The target was the BC1872 family protein from Brevibacillus fortis.

Target sequence: MTEKQIIETLATKGMEWELGRHAGELFWFEKGLLKTKEKDWNPLQNIADAWQVVEKIKEQTHFFVLSYAEDNEKYAWQADFDDVSVQKIGTGMTVQEAICNAALKVVTLTKR

Starting antibody Fv, numbered sequentially along each chain: VH: EVQLQQSGAELVKPGASVKLSCTSSGFTSKIAVMQWVKQRPEEGLEWIGRINPATGRIKYDPKFQGKATITVDTSSNTAYLQLNSLTSEDTALYYCTRGPVFNPDAMDYWGQGTLVTVSA VL: DIQMTQSPASLSASVGETVTITCRASGNIDDELSWFQQKQGKSPQLLVYSASNLADGVPSRFSGSGSGTQYSLKINSLQPEDFGTYYCQHYVYIPATFGGGTKLEIK

Predicted complex (target, then binder):
């Protein structure tokens, strides 16, 4: 997946946001409520944006852990979304990448 | 060279316990999920469970709850599988596995297997 | 829990032939499926992950396909070294169950 595809998937499937126009620009909306400009939301780069994804997914998976291992110069960050029948783990050089990679594995699951 | 080295074969009596080890070496990442798989003679593969050493969280197939205990010693890069109350049904080859750095919950790498024989 | 039904249980084919092994899940596994090869006396080796991605070093004559509940492993132009047993596994949920295996015998 491209970076743009990851961001769009996390916005739509993860945050349950819809894309729309307001004053000639694209924005993300949650149930009709304006949230942020489409171009300004990037959980791969911005930790606050990534944390919005974490908080939303924690409603579905009841355990979340971030960890760091300094002896791995690449993929040093790990994010683990955990529940009874689900455990999805992502890694990255940044904490945002680890969160997004783990979150993608959760939000692309078909509902049971 | 990357390697998962498992402990040697075990010959044990019914009702006993055994603890198998799996030591990883040569990997650039030490944060990977360690998983265990059972294979009875002339049978298929059965997933036992896994441990995430970064969190200490363990998942088991319900069939192995109470039978198997998975632990890890991160200082020695060693995962363990303890099997309790052994019966003839536990006679099998036991594999450990782990994933690569970019997909730590995968099963790309396998140990050579440890044969456990339960005999009266 | 998701059950994996693998077919056929055994298969004989000649070198140079093309064979297909199938795996059916009792529920949607969202392409979170791997294929493994186990040669006699050896550990399993990963062939395919995410339903269709070849693992490093796996010959291009192997290919995985499918979606939802139906998945296949195809081996083009069979070679003598392809003899062994093939397993599918889902990893979408815990427990990550395996199929029953397909024993491939080269004539």
């Amino acid at each position: 997946m491209t970076e743009k595809q990851i961001i769009e998937t996390l916005a739509t499937k993860g945050m349950e946001w819809e894309l729309g126009r307001h004053a000639g620009e694209l924005f993300w909306f949650e149930k009709g409520l304006l949230k942020t400009k489409e171009k300004d939301w990037n959980p791969l780069q911005n930790i606050a944006d990534a944390w919005q994804v974490v908080e939303k997914i924690k409603e579905q998976t009841h355990f979340f852990v971030l960890s760091y291992a300094e002896d791995n110069e690449k993929y040093a960050w790990q994010a683990d979304f955990d529940d009874v029948s689900v455990q999805k783990i992502g890694t990255g050089m940044t904490v945002q990448e680890a969160i997004c990679n783990a979150a993608l594995k959760v939000v692309t699951l078909t509902k049971r | 060279e990357v390697q998962l080295q498992q402990s040697g074969a075990e010959l044990v009596k019914p009702g006993a316990s055994v603890k198998l080890s799996c030591t990883s070496s040569g990997f650039t990442s030490k944060i990977a999920v360690m998983q265990w798989v059972k294979q009875r003679p002339e049978e298929g593969l059965e997933w036992i469970g896994r441990i995430n050493p970064a969190t200490g969280r363990i998942k088991y197939d319900p069939k192995f709850q109470g039978k198997a205990t998975i632990t890890v010693d991160t200082s020695s890069n060693t995962a363990y599988l303890q099997l309790n109350s052994l019966t003839s049904e536990d006679t099998a080859l036991y594999y450990c596995t782990r994933g690569p750095v970019f997909n730590p919950d995968a099963m790309d790498y396998w140990g050579q297997g440890t044969l456990v024989t339960v005999s009266a | 829990d998701i059950q994996m039904t693998q077919s056929p249980a055994s298969l004989s084919a000649s070198v140079g032939e093309t064979v297909t092994i199938t795996c059916r899940a009792s529920g949607n596994i969202d392409d979170e499926l791997s294929w493994f090869q186990q040669k006699q006396g050896k550990s399993p080796q990963l062939l395919v992950y995410s339903a269709s991605n070849l693992a490093d070093g796996v010959p291009s004559r192997f290919s995985g396909s499918g979606s939802g509940t139906q998945y296949s492993l195809k081996i083009n132009s069979l070679q003598p070294e392809d003899f062994g047993t093939y397993y599918c596994q889902h990893y979408v949920y815990i427990p990550a169950t395996f199929g029953g295996g397909t024993k491939l015998e080269i004539k």

All structures and binding outcomes described here were computational predictions, and none came from an assay.

Were the binder to take on heavy-chain I31N, the predicted result would be an improvement in binding. Ile31 had rested against target Ala69, whereas Asn31 found no steady partner. The pose shifted, bringing heavy-chain Phe27 and Thr28 onto the target around Glu70 and Asp71, while heavy-chain Asn52 lost its hydrogen bonds. The benefit may therefore have been indirect. This mutant became the baseline.

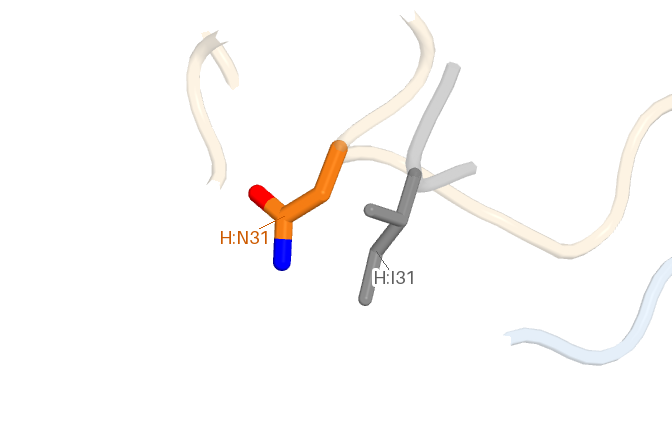
Heavy-chain I31N, with the old binder laid onto the new pose, the old side chain gray and the new one orange; target residues, blue elsewhere, were too distant to draw. Each close-up shows one of several predicted models, with close polar atoms joined by dashes; the text follows the consensus of the predictions, so the two can differ.

Between the baseline and a mutant with heavy-chain N52T and P53T and light-chain I94Y, the better predicted binder was the mutant. Thr52 formed a hydrogen bond to target Gln87, where Asn52 had only grazed the surface. Tyr94 kept isoleucine's packing against Gln87 and added packing and a backbone hydrogen bond at target Ser85. Position 53 made no steady contact either way. A fuller grip around Gln87 plausibly helped, though no mutation was isolated, and all three were carried forward.

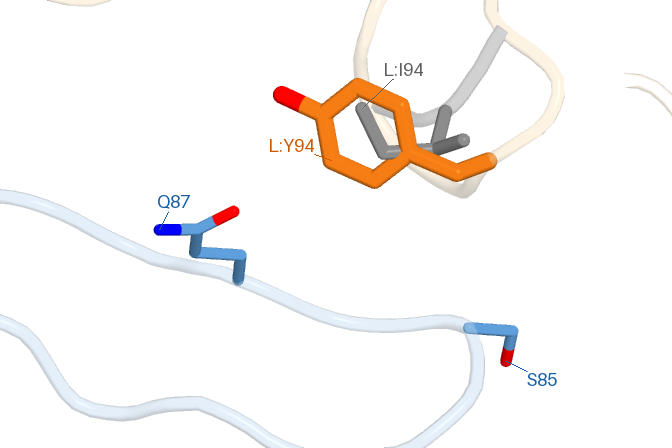
Light-chain I94Y beside target Ser85 and Gln87.

With heavy-chain N31T, binding was expected to be comparable. Asn31 had by now acquired a hydrogen bond to the backbone of target Tyr68, while threonine merely brushed that region. The bond apparently counted for little in this pose, and the baseline kept asparagine.

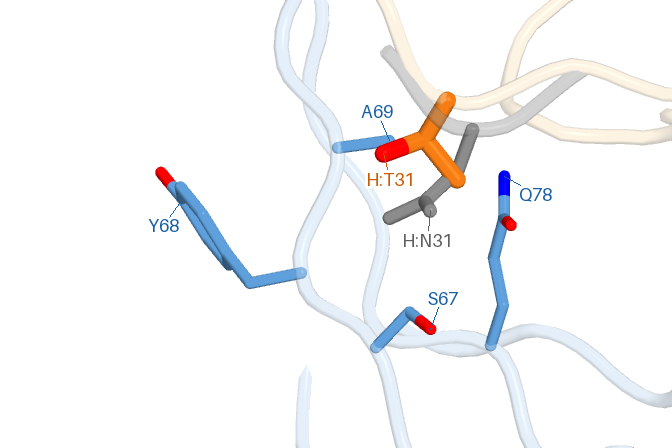
Heavy-chain N31T near target Ser67, Tyr68, Ala69 and Gln78.

Predicted affinity for heavy-chain F27Y, T55L and V101I together was essentially unaltered. Each larger side chain found new packing: Tyr27 reached target Ala69, Leu55 reached target Phe63, and Ile101 traded target Asp71 for Glu70 and Ala76. Heavy-chain Thr28, however, lost its hydrogen bonds to Asp71. Wider packing brought no net advantage, and the baseline stood.

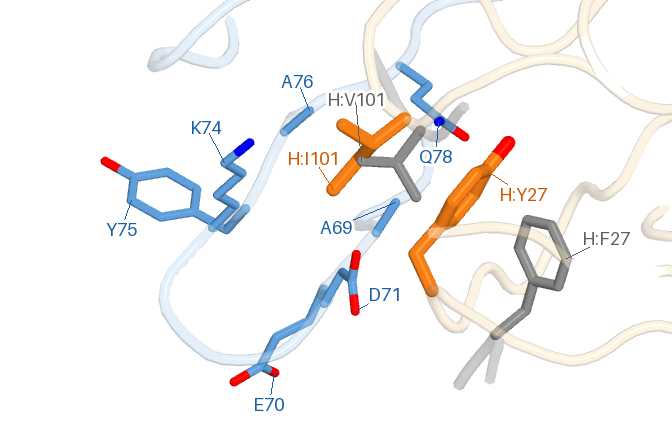
Heavy-chain V101I and F27Y among target residues including Ala69, Asp71 and Tyr75.

Adopting heavy-chain V33I, R50K and D105I gave no appreciable change in modelled binding. Lys50 preserved arginine's hydrogen bond to target Gln87. Ile33 settled against target Ile89, while Ile105 touched that residue more lightly than Asp105 had. These small shifts may have cancelled out, and none of the mutations was kept.

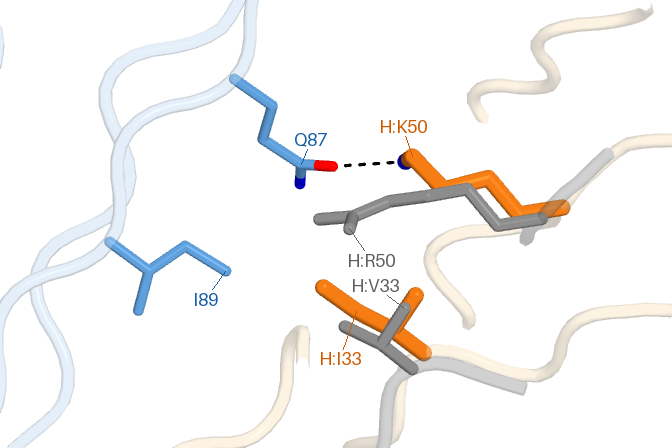
Heavy-chain R50K and V33I with target Gln87 and Ile89.

Of the baseline and the heavy-chain S29A, T52S and D105Y mutant, the better predicted binder was the baseline, by a wide margin. Ala29 gained a backbone hydrogen bond with target Glu70, but Ser52 lost threonine's bond to target Gln87. Tyr105 lay across target Gln87 and Ile89, and light-chain Val92 lost its bond to target Lys88. A smaller residue at 52 and a bulky one at 105 may together have disturbed recognition of this strand.

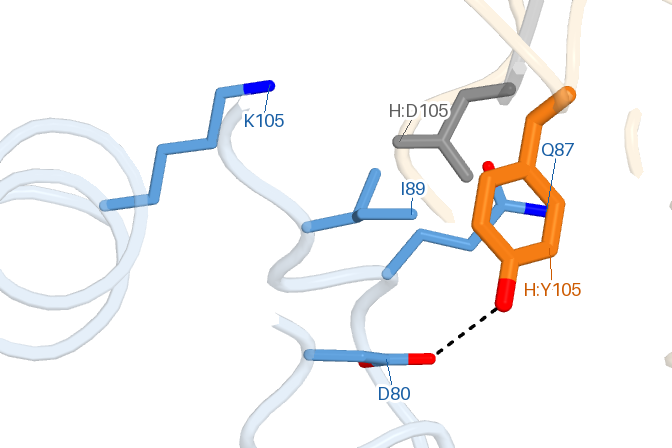
Heavy-chain D105Y with target Asp80, Gln87, Ile89 and Lys105.

With heavy-chain N31D and R57H and light-chain Y91H, binding was expected to be poorer. His57 still lay against target Phe63, but offered target Asp82 a hydrogen bond in place of arginine's salt bridge. Asp31 lost the bond to the target Tyr68 backbone, and position 91 remained marginal. The loss of positive charge beside Asp82 was a plausible contributor, and the baseline was retained.

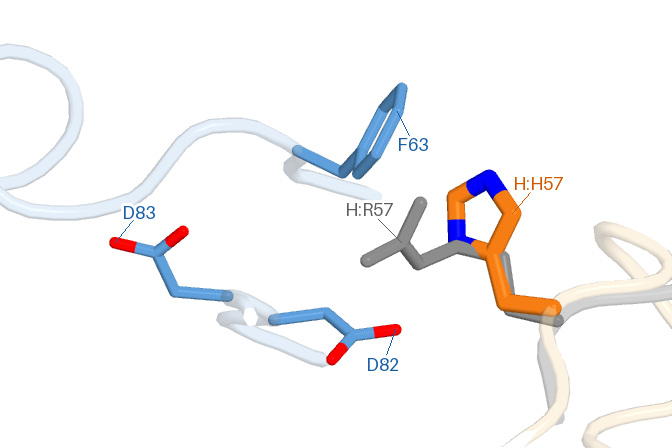
Heavy-chain R57H facing target Phe63, Asp82 and Asp83.

Predicted affinity for heavy-chain T28S, V101P, F102S and D108A together was improved. Val101 had bonded through its backbone to target Gln78; Pro101 instead bonded to target Thr91 and nestled against Asn72 and Tyr75. Ser102 kept its predecessor's backbone bond to Thr91 and also met Tyr75. Ser28 gave up the bonds to target Glu70 and Asp71, and position 108 stayed out of contact. Meanwhile heavy-chain Asn31 engaged target Ser67 and Ala69, and heavy-chain Asp105 left target Ile89 and paired with target Lys105. Proline may have favored a better-fitting loop shape, but the gain belonged to the whole set, which became the baseline.

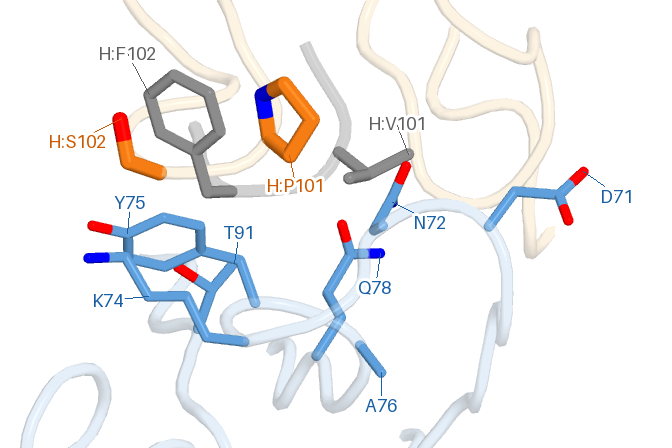
Heavy-chain V101P and F102S among target residues including Asn72, Tyr75, Gln78 and Thr91.

Taking on heavy-chain R57Y resulted in a predicted loss of binding. Tyrosine covered target Phe63, Asp82 and Asp83 and bonded to the Val84 backbone, but could not replace the salt bridge to Asp82. The pose shifted, and heavy-chain Asn31 lost its bonds to the target backbone. Added packing seemed a poor exchange for charge, so Arg57 stayed.

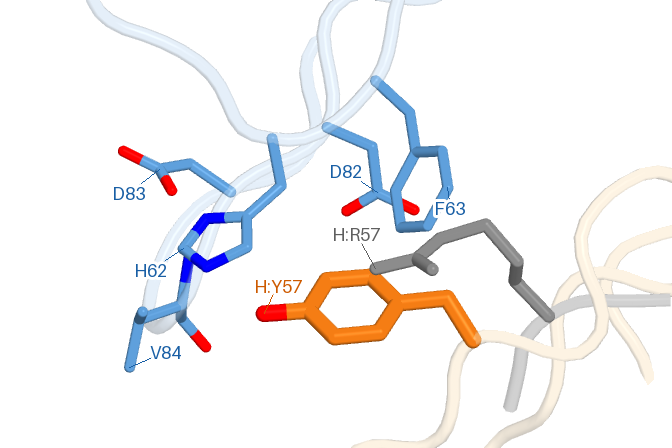
Heavy-chain R57Y with target His62, Phe63, Asp82, Asp83 and Val84.

Between the baseline and heavy-chain P101F, the predictions favored the baseline. Phenylalanine spread over target Ala69 and the stretch from Tyr75 to Gln78, and its backbone bond moved from Thr91 back to Gln78. Heavy-chain Asn31 lost its hold on target Ser67. The ring may have competed for the surface that Asn31 occupied.

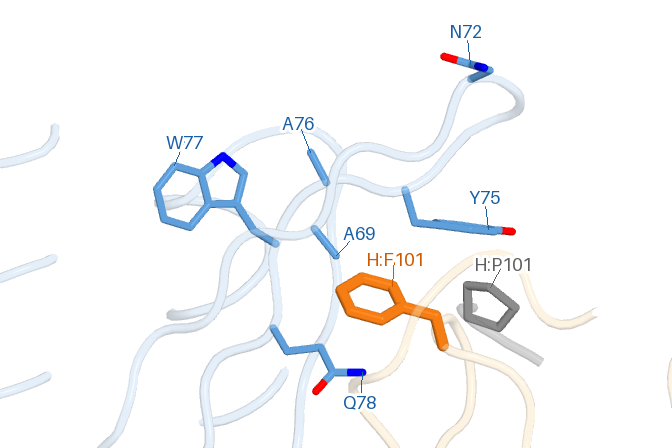
Heavy-chain P101F among target residues including Ala69, Tyr75, Trp77 and Gln78.

With heavy-chain N31F and T52N and light-chain Y93I and Y94I, binding was expected to be weaker. Phe31 covered much the same patch as asparagine without its hydrogen bonds, and Asn52 bonded to target Gln78 and Asp80 instead of Gln87. Ile93 lost tyrosine's packing against target Val86, Leu109 and Arg112, while Ile94 no longer leaned on Gln87. Both polar and aromatic losses probably mattered, and the mutant was set aside.

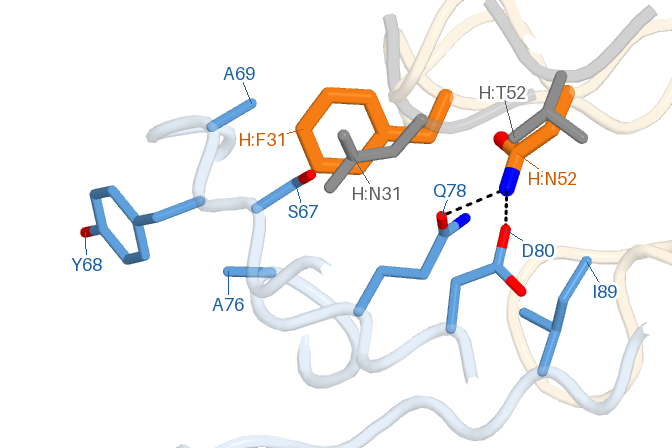
Heavy-chain N31F and T52N among target residues including Ser67, Ala69, Gln78 and Asp80.

Computed affinity for heavy-chain S102W and P104S with light-chain N28S was compromised. Trp102 still met target Tyr75 but lacked the backbone bond to Thr91, and Ser104 rested on target Ile89 where proline had rested on Thr91. Light-chain Ser28 kept the packing against target Thr110 without asparagine's hydrogen bond. Looser attachment at both threonines could explain the decline, and the baseline held.

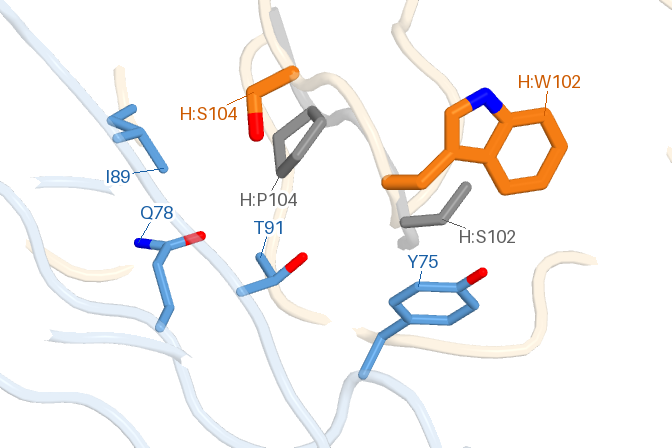
Heavy-chain S102W and P104S with target Tyr75, Gln78, Ile89 and Thr91.

Introducing heavy-chain R57W led to a loss of modelled binding. Tryptophan kept the contact with target Phe63 but abandoned Asp82, and heavy-chain Asn31 again lost bonds to the target backbone. As with tyrosine, an aromatic ring seemed unable to stand in for a side chain offering both packing and charge. Arginine was kept.

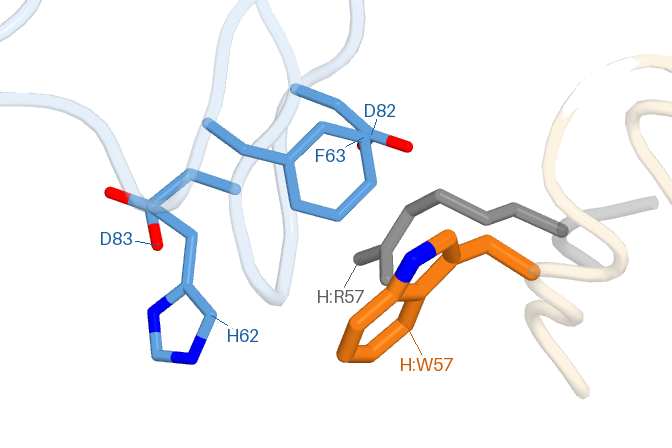
Heavy-chain R57W beside target His62, Phe63, Asp82 and Asp83.

Of the baseline and a mutant with heavy-chain S102T, P104I and D105Q and light-chain Y93N, the baseline was predicted to bind far better. Thr102 behaved like serine, but Ile104 left target Thr91 for Gln78 and Ile89. Gln105 exchanged the salt bridge with target Lys105 for bonds to the target backbone, and Asn93 gave up tyrosine's packing on target Val86, Leu109 and Arg112. The new bonds apparently could not repay these combined losses.

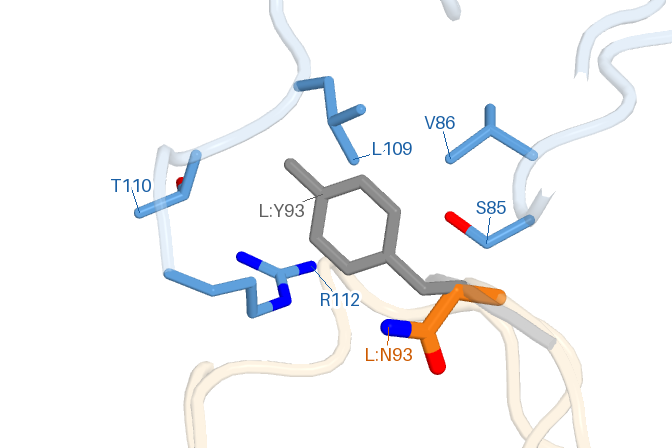
Light-chain Y93N with target Ser85, Val86, Leu109, Thr110 and Arg112.

With heavy-chain K59H and D105L and light-chain Y93F and Y94D, poorer binding was expected. Lys59 had formed a salt bridge with target Asp82 and bonded to the Asp83 and Val84 backbone, whereas His59 only hydrogen-bonded to Asp82. Leu105 could not pair with target Lys105, and Asp94 lost the packing against target Gln87. Phe93 reproduced tyrosine's contacts, which pointed to the other mutations as the likelier causes. The baseline was unchanged.

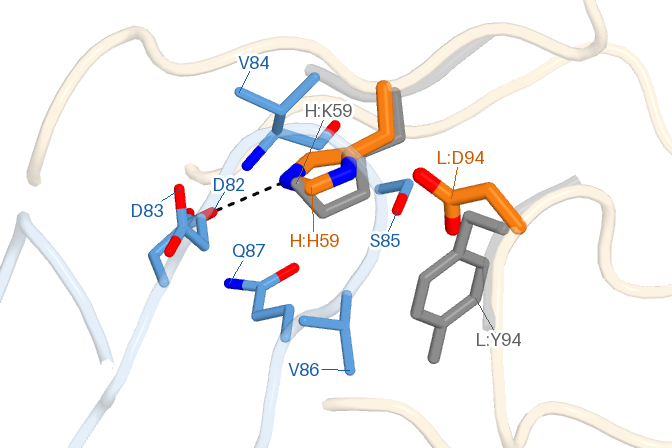
Heavy-chain K59H and light-chain Y94D along target residues Asp82 to Gln87.

Predicted affinity for heavy-chain S28T and N31V with light-chain V92I was severely compromised. Thr28 remained peripheral, and Ile92 kept the backbone bond to target Lys88 while reaching Leu109, a contact that light-chain Asp30 lost. Val31 forfeited asparagine's hydrogen bonds to target Ser67 and Ala76 along with its close packing. This was the most conspicuous loss, suggesting that Asn31, earlier replaceable by threonine, had come to matter more as its contacts grew. The mutant was dropped.

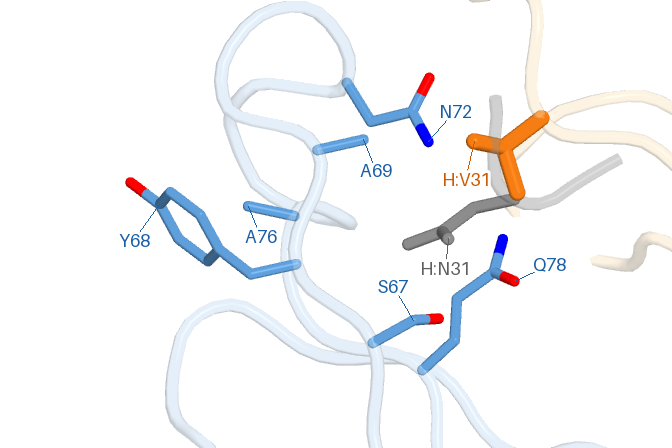
Heavy-chain N31V among target residues including Ser67, Ala69, Ala76 and Gln78.

Were the binder to take on heavy-chain V33I and S102R and light-chain Y93H and Y94N, the predicted result would be a loss of binding. In a shifted pose, Ile33 met target Ile89, and Arg102 moved from target Tyr75 to Ala76 while keeping the Thr91 bond. His93 engaged target Arg112 but left Val86 and Leu109, and Asn94 retained only the backbone bond to target Ser85. Losing the packing of both tyrosines probably contributed, and the baseline remained.

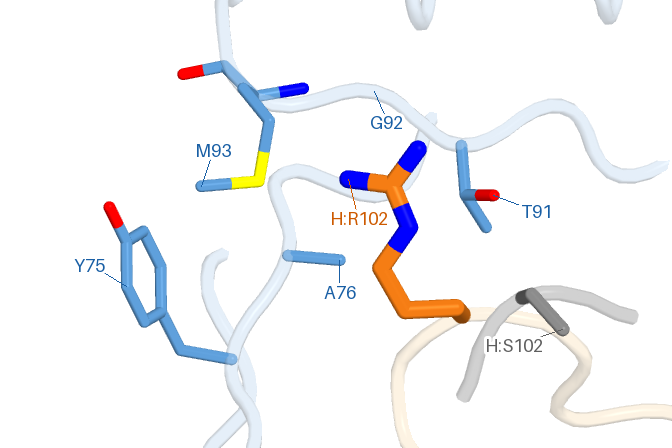
Heavy-chain S102R with target Tyr75, Ala76, Thr91, Gly92 and Met93.

The best design overall carried heavy-chain T28S, I31N, N52T, P53T, V101P, F102S and D108A with light-chain I94Y, and was predicted to bind far better than the starting antibody, with a confidently modelled interface.

Final sequence: VH: EVQLQQSGAELVKPGASVKLSCTSSGFSSKNAVMQWVKQRPEEGLEWIGRITTATGRIKYDPKFQGKATITVDTSSNTAYLQLNSLTSEDTALYYCTRGPPSNPDAMAYWGQGTLVTVSA VL: DIQMTQSPASLSASVGETVTITCRASGNIDDELSWFQQKQGKSPQLLVYSASNLADGVPSRFSGSGSGTQYSLKINSLQPEDFGTYYCQHYVYYPATFGGGTKLEIK

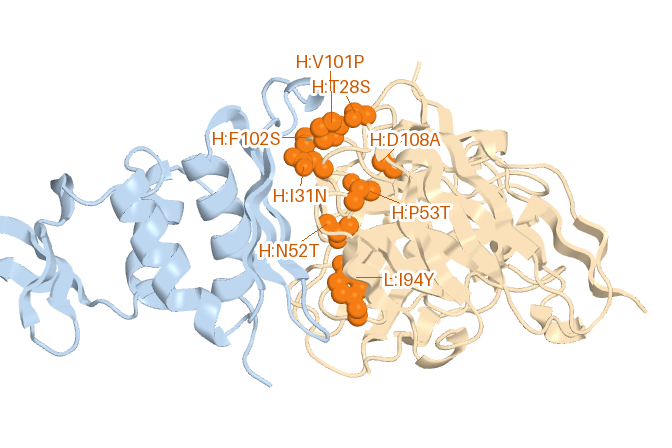
The whole final complex, with the target pale blue, the binder pale orange and the side chains that differ from the start shown as orange spheres.

The predictions favored a binder that matched this target's charges and hydrogen-bonded along its exposed strands. On the heavy chain, that meant long, positive Arg57 and Lys59 at target Asp82, the amide of Asn31 at target Ser67 and Ala76, and Arg50 and Thr52 at target Gln87, with lysine apparently tolerated at 50. Compact Pro101, Ser102 and Pro104 suited the surface around target Tyr75 and Thr91, with Asp105 facing target Lys105 once that loop was in place.

On the light chain, the predictions favored aromatic rings at 93 and 94, lying over target Ser85 to Gln87, Leu109 and Arg112. Light-chain Asn28 and Asp30 held target Thr110, and light-chain Glu32 paired with target Lys88, although positions 30 and 32 were never varied.

The clearest things to avoid, each tested alone, were tyrosine or tryptophan at heavy-chain 57 and phenylalanine at heavy-chain 101. Combined mutants also argued, less directly, against hydrophobic residues at heavy-chain 31, bulk at heavy-chain 102 and smaller replacements for light-chain Tyr93 and Tyr94. Extra packing generally failed to raise predicted affinity when it came at the cost of a salt bridge or a well-placed hydrogen bond.